# Sequential Substitutions in a Minibinder against an HTH arsR-Type Domain-Containing Protein

The target is the HTH arsR-type domain-containing protein from Ignavibacteria, and the binder is a minibinder of 87 residues.

Target sequence: MDDNAAFPDLLSKIFADKLNVEILCSLYDKNLCANAISSILNLEINELEQHLEILVQYNILTKIQNDSDVSYYLKEPKVCDSILMLKEALYKSIITKK

Starting design, which serves as the first working design: SSEDESVKEAFLALLKRILSDVIEDDDDIEDFDKEEVAEAIKDFLKNFIESIADLTGDDEEIEESMNEIWEEIAKEGIELLAELLNS

Here is the predicted structure of the unmutated complex.
């Protein structure tokens, strides 16, 4: 507890990582196993599992044990929701040529 | 103060990731409304800090100490967006 979740380290190490943000967004309102996430994001399963373990360690994801399978969901959906709301607001504020 | 700078840099890194995702997903982006983007960034910072406090269980007073630098973060976030659009 003492040295794992200093706020600046959490931001820069976890949330600034491209793959972590993609993983979180893929799990919005969903429970997915690693194979499903791997398919959605087109990621190698070993690389993905390294990120998932870190996200569980930082209490951002929760593991669900289902017999022989493990699935994941967002422990606090507001984290992902805040990121998605920013993305949506940016799309509305950004002028496109379409 | 030096902790404020470290937190500011961490938020800017997170913002850069989010902004890059938006730009990488859409090649048609040409410009943006600075006031709307600044408000969106400040709303994000407030909501994100609250969600992290729930995750960590810390009763940090990050919210109060961050009020002054939220404007700075929003301004630098706008500059990051402009740089990303120019690259």
């Amino acid at each position: 507890m003492d040295d794992n979740a200093a706020f600046p380290d959490l931001l820069s190490k976890i949330f600034a990582d491209k793959l972590n943000v993609e993983i979180l967004c893929s799990l919005y309102d969903k429970n997915l196993c690693a194979n499903a996430i791997s398919s959605i994001l087109n990621l190698e399963i070993n690389e993905l599992e390294q990120h998932l373990e870190i996200l569980v360690q930082y209490n951002i994801l929760t593991k669900i044990q289902n017999d022989s399978d493990v699935s994941y969901y967002l422990k606090e959906p507001k984290v992902c929701d805040s990121i998605l709301m920013l993305k949506e607001a940016l799309y509305k504020s950004i002028i496109t040529k379409k | 103060s030096s902790e404020d700078e470290s937190v500011k840099e961490a938020f800017l890194a997170l913002l850069k990731r989010i902004l890059s995702d938006v730009i990488e997903d859409d090649d048609d982006i040409e410009d943006f409304d600075k006031e709307e983007v600044a408000e969106a960034i400040k709303d994000f910072l407030k909501n994100f800090i609250e969600s992290i406090a729930d995750l960590t269980g810390d009763d940090e007073e990050i919210e109060e100490s961050m009020n002054e630098i939220w404007e700075e973060i929003a301004k630098e976030g706008i500059e990051l967006l402009a740089e990303l659009l120019n690259s």

The structures and binding effects described here are all computed, not measured, and would need experiments to confirm them.

1. The first variant carries two swaps, F32Y and E36P. F32 lies in the loop between helices 1 and 2 of the binder and rests against the target's I94. E36, in helix 2, hydrogen-bonds to the target's S93. The F32Y and E36P substitutions together are predicted to be neutral with respect to affinity for the target, and the working design is kept. Y32 still covers I94, whereas P36 has only marginal contact with S93. The binder's E30 gains a salt bridge with the target's K97, which may offset the lost hydrogen bond, though the pair cannot be separated.

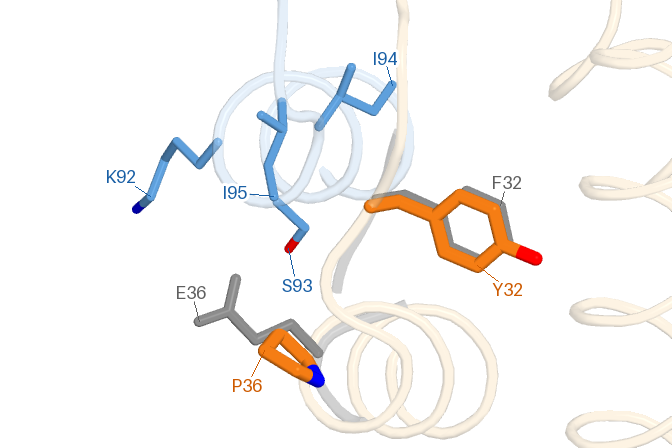
Close-up of F32Y and E36P with target residues K92, S93, I94 and I95; the old side chains are gray, the new ones orange and the target's residues blue. In every panel, a dashed line is a polar contact in that particular model; only those that persist from model to model count as bonds in the text.

2. The next variant makes the swap I49L. I49 sits in helix 2 of the binder, where its nonpolar side chain lies against the target's F7. As a result of I49L, predicted affinity toward the target is neither gained nor lost, so the working design keeps its isoleucine. L49 holds the same contact with F7. The likely reason is that the two side chains are equally greasy and nearly equal in size, so either one can cover this phenylalanine.

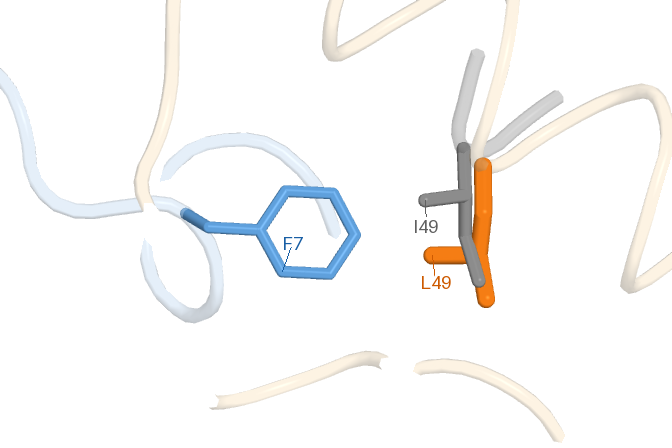
Close-up of I49L with target residue F7.

3. This variant makes the swap I52R. I52, also in helix 2, is in nonpolar contact with three of the target's residues, F7, L10 and F15. As a result of I52R, predicted affinity decreases by a large margin, and the working design is unchanged. The model offers no reliable placement for R52, so its contacts cannot be described. A plausible reason is that a long, positively charged side chain is poorly suited to a surface made of two phenylalanines and a leucine.

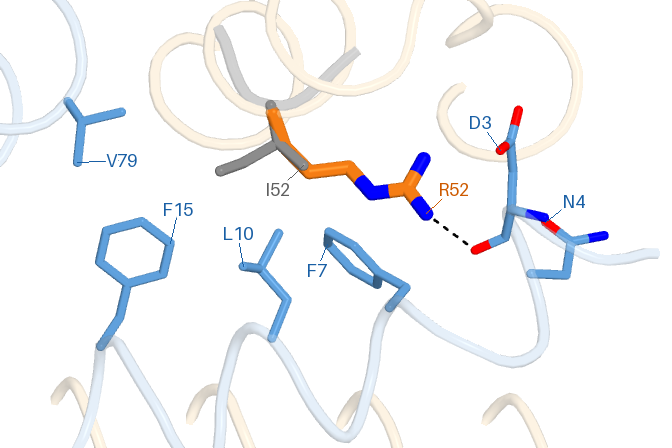
Close-up of I52R with target residues D3, N4, F7, L10, F15 and V79.

4. Two swaps come together here, D26W and I52L. D26, in the loop after helix 1, has only slight contact with the target's T96. I52 has the contacts with F7, L10 and F15 already described. The D26W and I52L substitutions are together predicted to be neutral with respect to affinity for the target, and neither is carried forward. W26 reaches the target's Y91 and T96, and L52 keeps all three of the old contacts. The result suggests that position 52 accepts either nonpolar side chain, although a small effect of one swap could be hiding an opposite effect of the other.

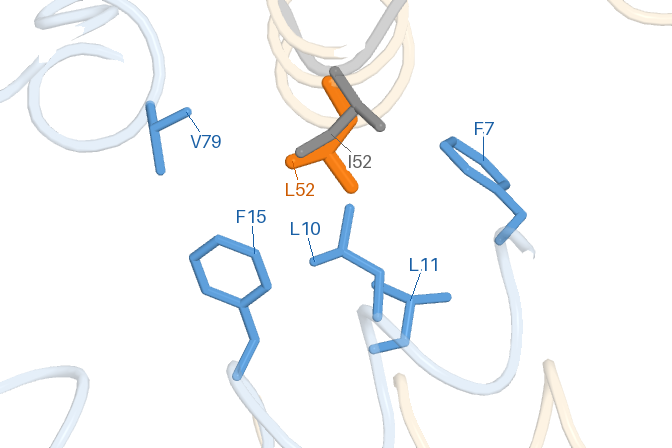
Close-up of I52L with target residues F7, L10, L11, F15 and V79.

5. The swap here is I29A. I29 lies in the loop between helices 1 and 2 and makes nonpolar contact with the target's I94. As a result of I29A, predicted affinity toward the target is gained, and A29 becomes part of the working design. The smaller side chain makes only light contact with I94, I95 and T96. The contacts therefore do not explain the gain, since the visible change is a loss of nonpolar cover.

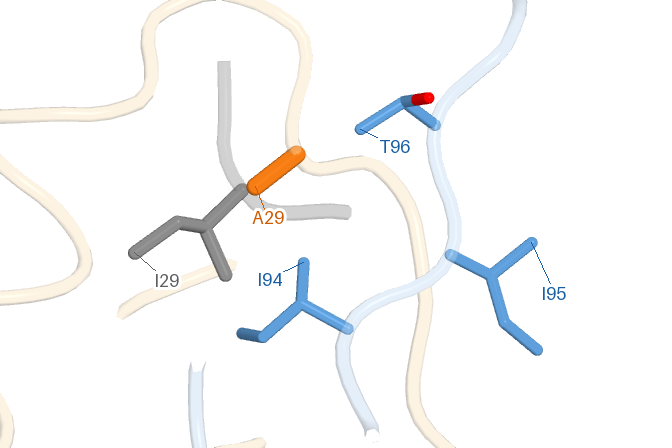
Close-up of I29A with target residues I94, I95 and T96.

6. This variant makes the swap S51A. S51, in helix 2 of the binder, sits against the target's K78 and V79. As a result of S51A, predicted affinity holds, and the working design retains serine. A51 touches the same two residues. Serine and alanine are both small, and no hydrogen bond from S51 to the target is seen in the model, so there is probably little for the swap to remove.

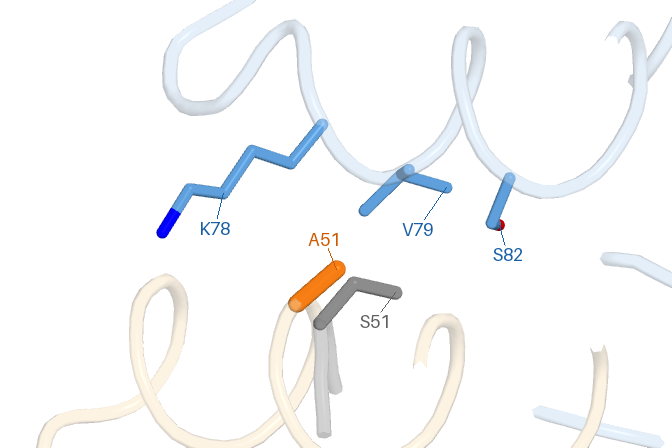
Close-up of S51A with target residues K78, V79 and S82.

7. The swap here is L14I, near the middle of helix 1, where L14 lies against the target's F15. The L14I substitution is predicted to enhance affinity for the target, and I14 is carried forward. I14 touches the target's L11 as well as F15. Elsewhere, the binder's D21 gains a salt bridge with the target's K18, while F11 loses its contact with F7 and both A10 and F48 lose theirs with L11. One likely reason is that isoleucine, equal to leucine in size but differently branched, fits better between L11 and F15.

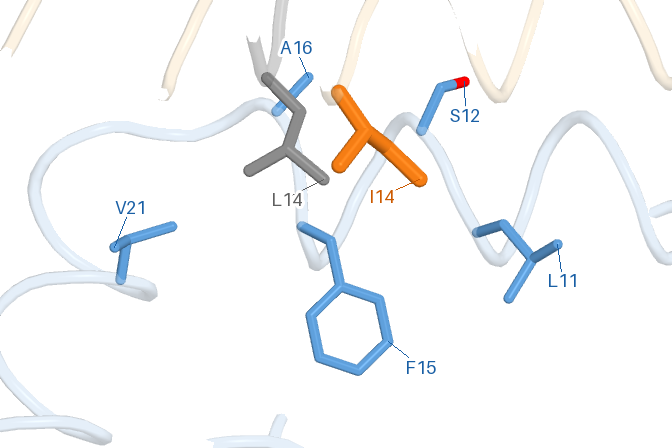
Close-up of L14I with target residues L11, S12, F15, A16 and V21.

8. This variant makes the swap S6L. S6 is near the start of helix 1, with its small side chain against the target's P8. As a result of S6L, predicted affinity toward the target is lost, and the working design keeps S6. L6 still meets P8, and the binder's V7, A10 and I14 each pick up a nonpolar contact. In exchange, D21 and E24 both lose their salt bridges with the target's K18. The larger side chain may thus cost more in charge pairing than it returns in nonpolar cover.

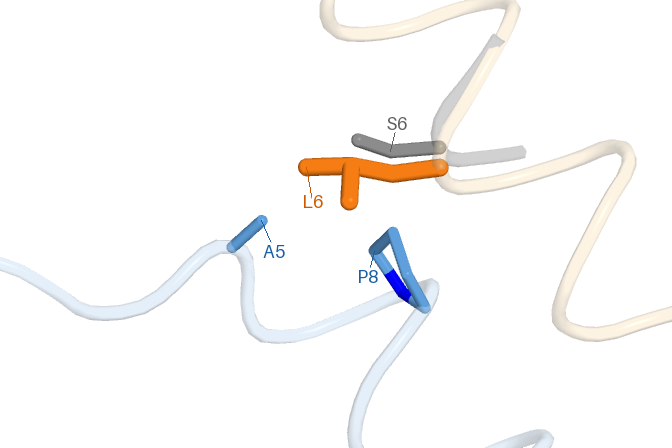
Close-up of S6L with target residues A5 and P8.

9. Two swaps are made at once, L19H and E30N. L19, in helix 1, makes nonpolar contact with the target's L90. E30, in the loop before helix 2, makes a backbone-to-backbone hydrogen bond with the target's I95 and lies against K97. As a result of L19H and E30N, predicted affinity decreases greatly, and the working design stands. The model gives no dependable pose for either new residue. Placing a polar histidine opposite a leucine is a plausible cause, but the variant does not show how much of the loss belongs to each swap.

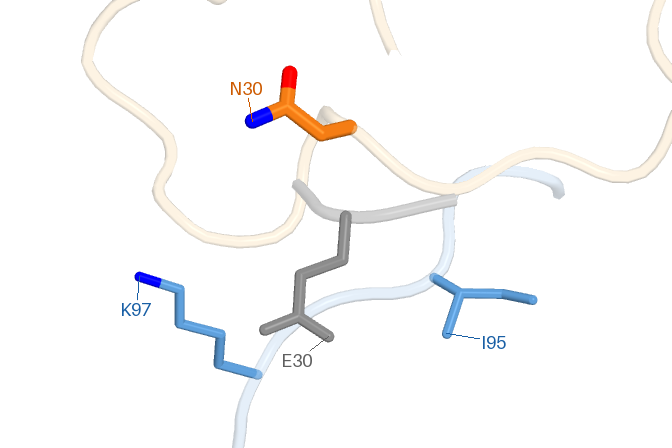
Close-up of E30N, with the variant laid onto the earlier design's pose, and target residues I95 and K97.

10. Position 6 is tried again, this time with the swap S6A. As before, S6 rests against the target's P8 from the start of helix 1. The S6A substitution is predicted to be neutral with respect to affinity for the target, and serine remains in the working design. A6 keeps the contact with P8. Alanine is about as small as serine, which probably explains why it is tolerated here when leucine is not.

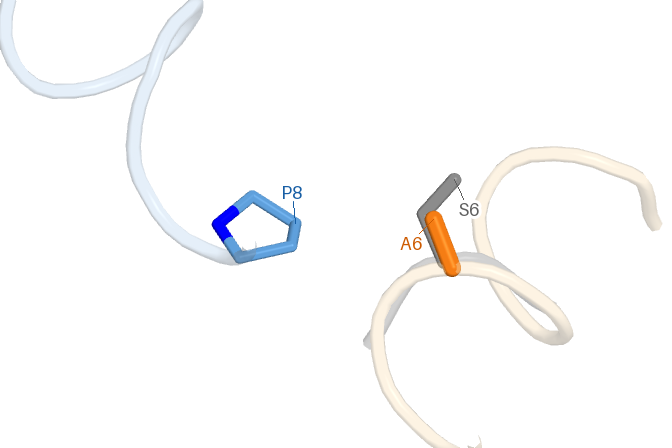
Close-up of S6A with target residue P8.

11. This variant joins S51A with D54N, both in helix 2. S51 touches the target's K78 and V79. D54 forms a salt bridge with the target's K78 but also lies against E76, which carries the same negative charge. As a result of S51A and D54N, predicted affinity toward the target is gained, and both swaps enter the working design. A51 keeps its contacts, and N54 still touches E76. S51A alone made no clear difference on an earlier working design, so relief of the repulsion between D54 and E76 is a likely source of the gain, though D54N has not been tested by itself.

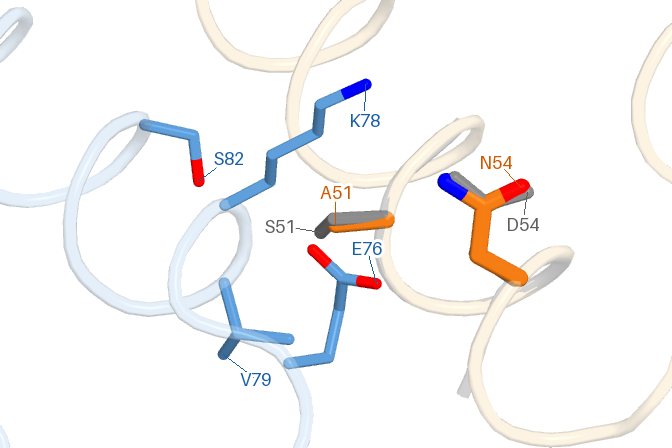
Close-up of S51A and D54N with target residues E76, K78, V79 and S82.

12. The two swaps here, E61Q and E64R, are both in helix 3. Neither E61 nor E64 has a lasting contact with the target. As a result of E61Q and E64R, predicted affinity holds, and the working design is unchanged. Q61 and R64 make no steady contact either. The first swap removes a negative charge and the second reverses one, so charge at these two positions probably matters little at such a distance from the target.

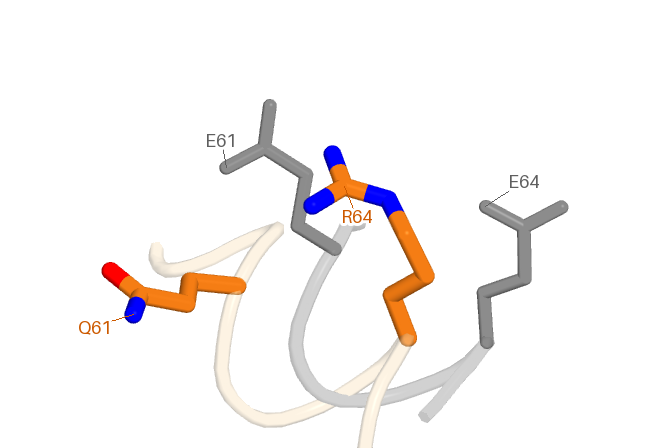
Close-up of E61Q and E64R, with no target residue close enough to be drawn.

13. This variant combines E3A with D26A. E3, at the start of helix 1, does not touch the target, and D26, in the loop after that helix, only grazes the target's I94. The E3A and D26A substitutions are together predicted to be neutral with respect to affinity for the target, and neither is retained. A3 and A26 have no lasting contact with the target, and the binder's F48 loses its contact with V79. The likely reason for so small an effect is that the two acidic side chains contributed little to begin with.

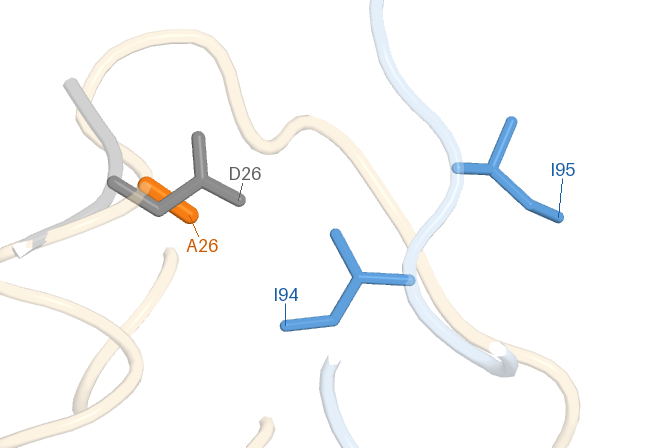
Close-up of D26A with target residues I94 and I95.

14. The swap here is F11L, in helix 1, where the binder's F11 lies against the target's L11. As a result of F11L, predicted affinity toward the target is lost, and phenylalanine stays in the working design. The new leucine still touches the target's L11. Nearby, the binder's A10 exchanges its contact with P8 for one with L11, and R17 loses its contacts with A16 and D17. Leucine is smaller than phenylalanine and lacks its aromatic ring, so it probably fills this part of the interface less well.

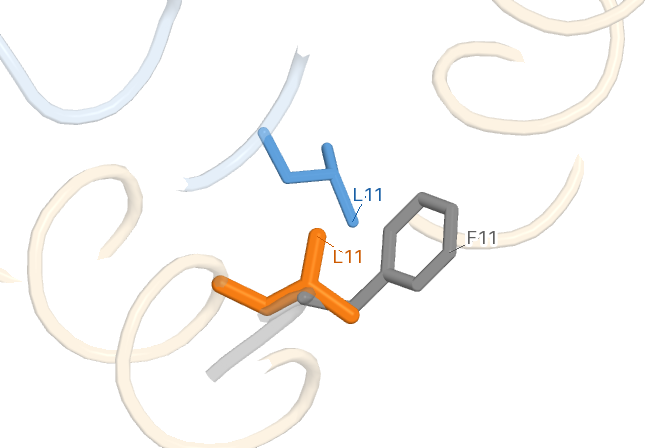
Close-up of F11L with target residue L11.

15. D33E and L55A are made together. D33, in the loop before helix 2, makes a backbone-to-backbone hydrogen bond with the target's S93. L55, in helix 2, covers the target's I60, K75 and E76. As a result of D33E and L55A, predicted affinity decreases greatly, and neither swap is kept. E33 retains the backbone hydrogen bond and adds contact with I95, whereas A55 has only faint contact with N59, K75 and E76. The lost bulk at position 55 is the likelier cause, but the two swaps are not tested apart.

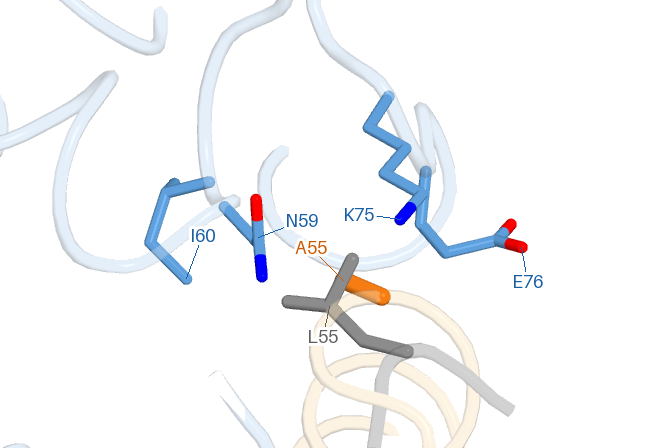
Close-up of L55A with target residues N59, I60, K75 and E76.

16. This variant makes the swap F48Y. F48, in helix 2, lies against the target's F15 and V79. The F48Y substitution is predicted to reduce affinity for the target severely, and the working design keeps F48. Y48 still meets F15 but touches S82 and I83 in place of V79, and the binder's D21 loses its salt bridge with K18. Tyrosine adds a polar hydroxyl to an otherwise similar ring, and that group is probably unwelcome in such nonpolar surroundings.

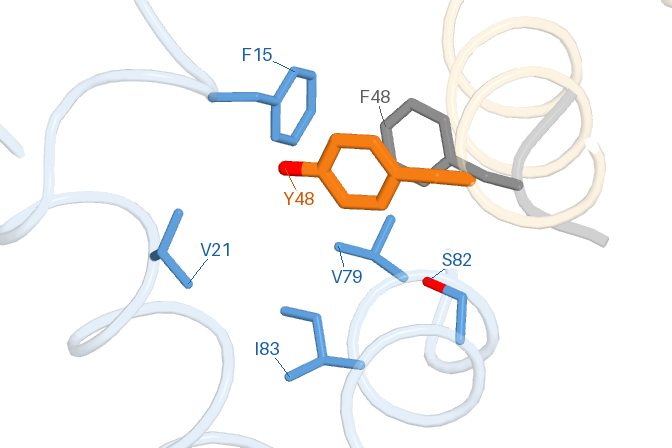
Close-up of F48Y with target residues F15, V21, V79, S82 and I83.

17. S6A returns, now on a working design that carries A51 and N54. S6 again touches the target's P8. As a result of S6A, predicted affinity toward the target is neither gained nor lost, and S6 remains. A6 keeps the contact, as it did before. The small size shared by the two side chains is again the likely reason.

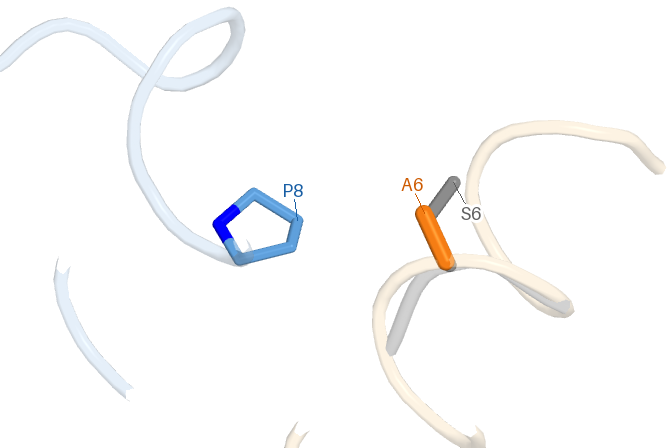
Close-up of S6A with target residue P8.

18. The swap here is L81F, in helix 3, where L81 comes only slightly into contact with the target's L90. As a result of L81F, predicted affinity holds, and leucine is kept. F81 covers both L90 and I94, and the binder's A29 also gains contact with I94, but F32 loses its own contact there. The larger aromatic side chain may simply replace nonpolar cover that F32 already provided.

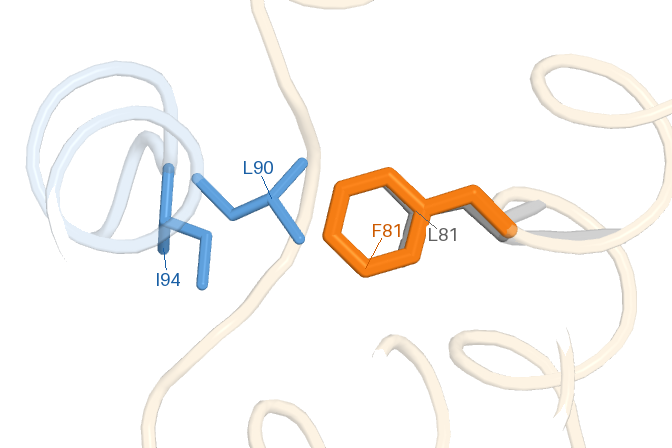
Close-up of L81F with target residues L90 and I94.

19. This variant makes the swap E61Q alone. E61, in helix 3, has no lasting contact with the target. The E61Q substitution is predicted to be neutral with respect to affinity for the target, and the working design is unchanged. Q61 remains out of contact, although the binder's D25 loses its contact with the target's Y91. Position 61 is probably too remote for the loss of its charge to matter.

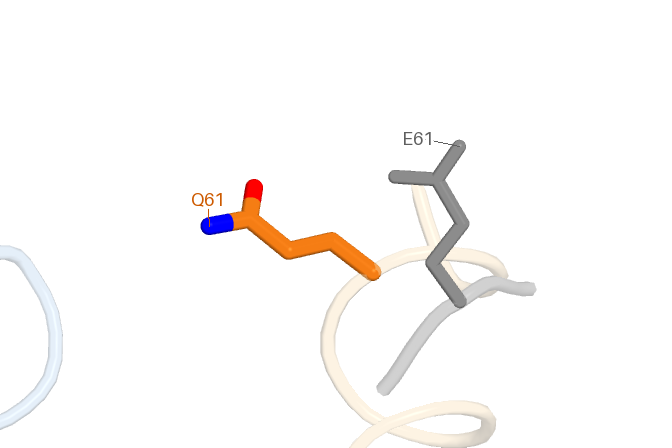
Close-up of E61Q, with no target residue close enough to be drawn.

The best design overall is therefore the working design that carries I29A, L14I, S51A and D54N. Its predicted affinity is far better than that of the starting design, and its modelled interface is confident.

Final design: SSEDESVKEAFLAILKRILSDVIEDDDDAEDFDKEEVAEAIKDFLKNFIEAIANLTGDDEEIEESMNEIWEEIAKEGIELLAELLNS

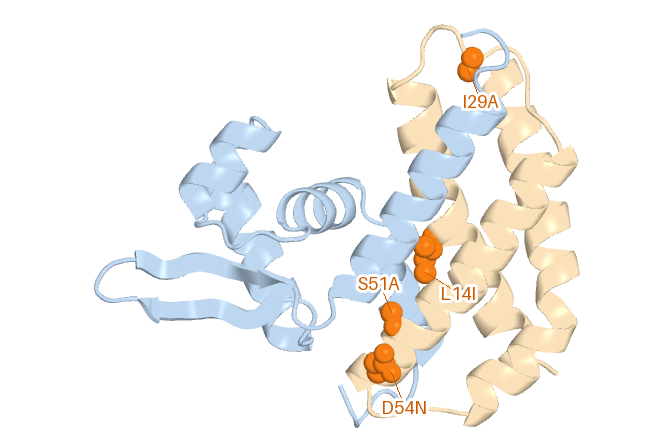
The whole final complex, with the target pale blue, the binder pale orange and the side chains that differ from the start shown as orange spheres.

Taken together, the predictions favor a binder that meets this target with nonpolar side chains from helices 1 and 2. In helix 2, position 48 calls for phenylalanine, and the added hydroxyl of tyrosine is best avoided. Position 52 needs a nonpolar side chain: isoleucine serves, leucine appears to, and arginine should be avoided. Position 49 accepts isoleucine or leucine against the target's F7. A large nonpolar residue is the safer choice at position 55, although alanine was tried there only alongside D33E.

In helix 1, position 11 favors phenylalanine over leucine, and position 14 favors isoleucine over leucine. Position 6 should stay small, since serine and alanine are predicted to be equivalent and leucine worse. Leucine is the prudent choice at position 19, with the reservation that histidine was tested only together with E30N.

Charge needs attention at the edges. The binder's D21 and E24 pair with the target's K18, and D21 also pairs with K87. These acids were never swapped, so their value is inferred. Near the target's E76, the predictions favor asparagine over aspartate at position 54, in company with alanine at position 51, which by itself changes little.

In the loop between helices 1 and 2, alanine is preferred to isoleucine at position 29, for reasons the contacts do not reveal. Positions 3, 26, 61 and 64 offer little leverage, and added bulk at position 81 brings no predicted benefit.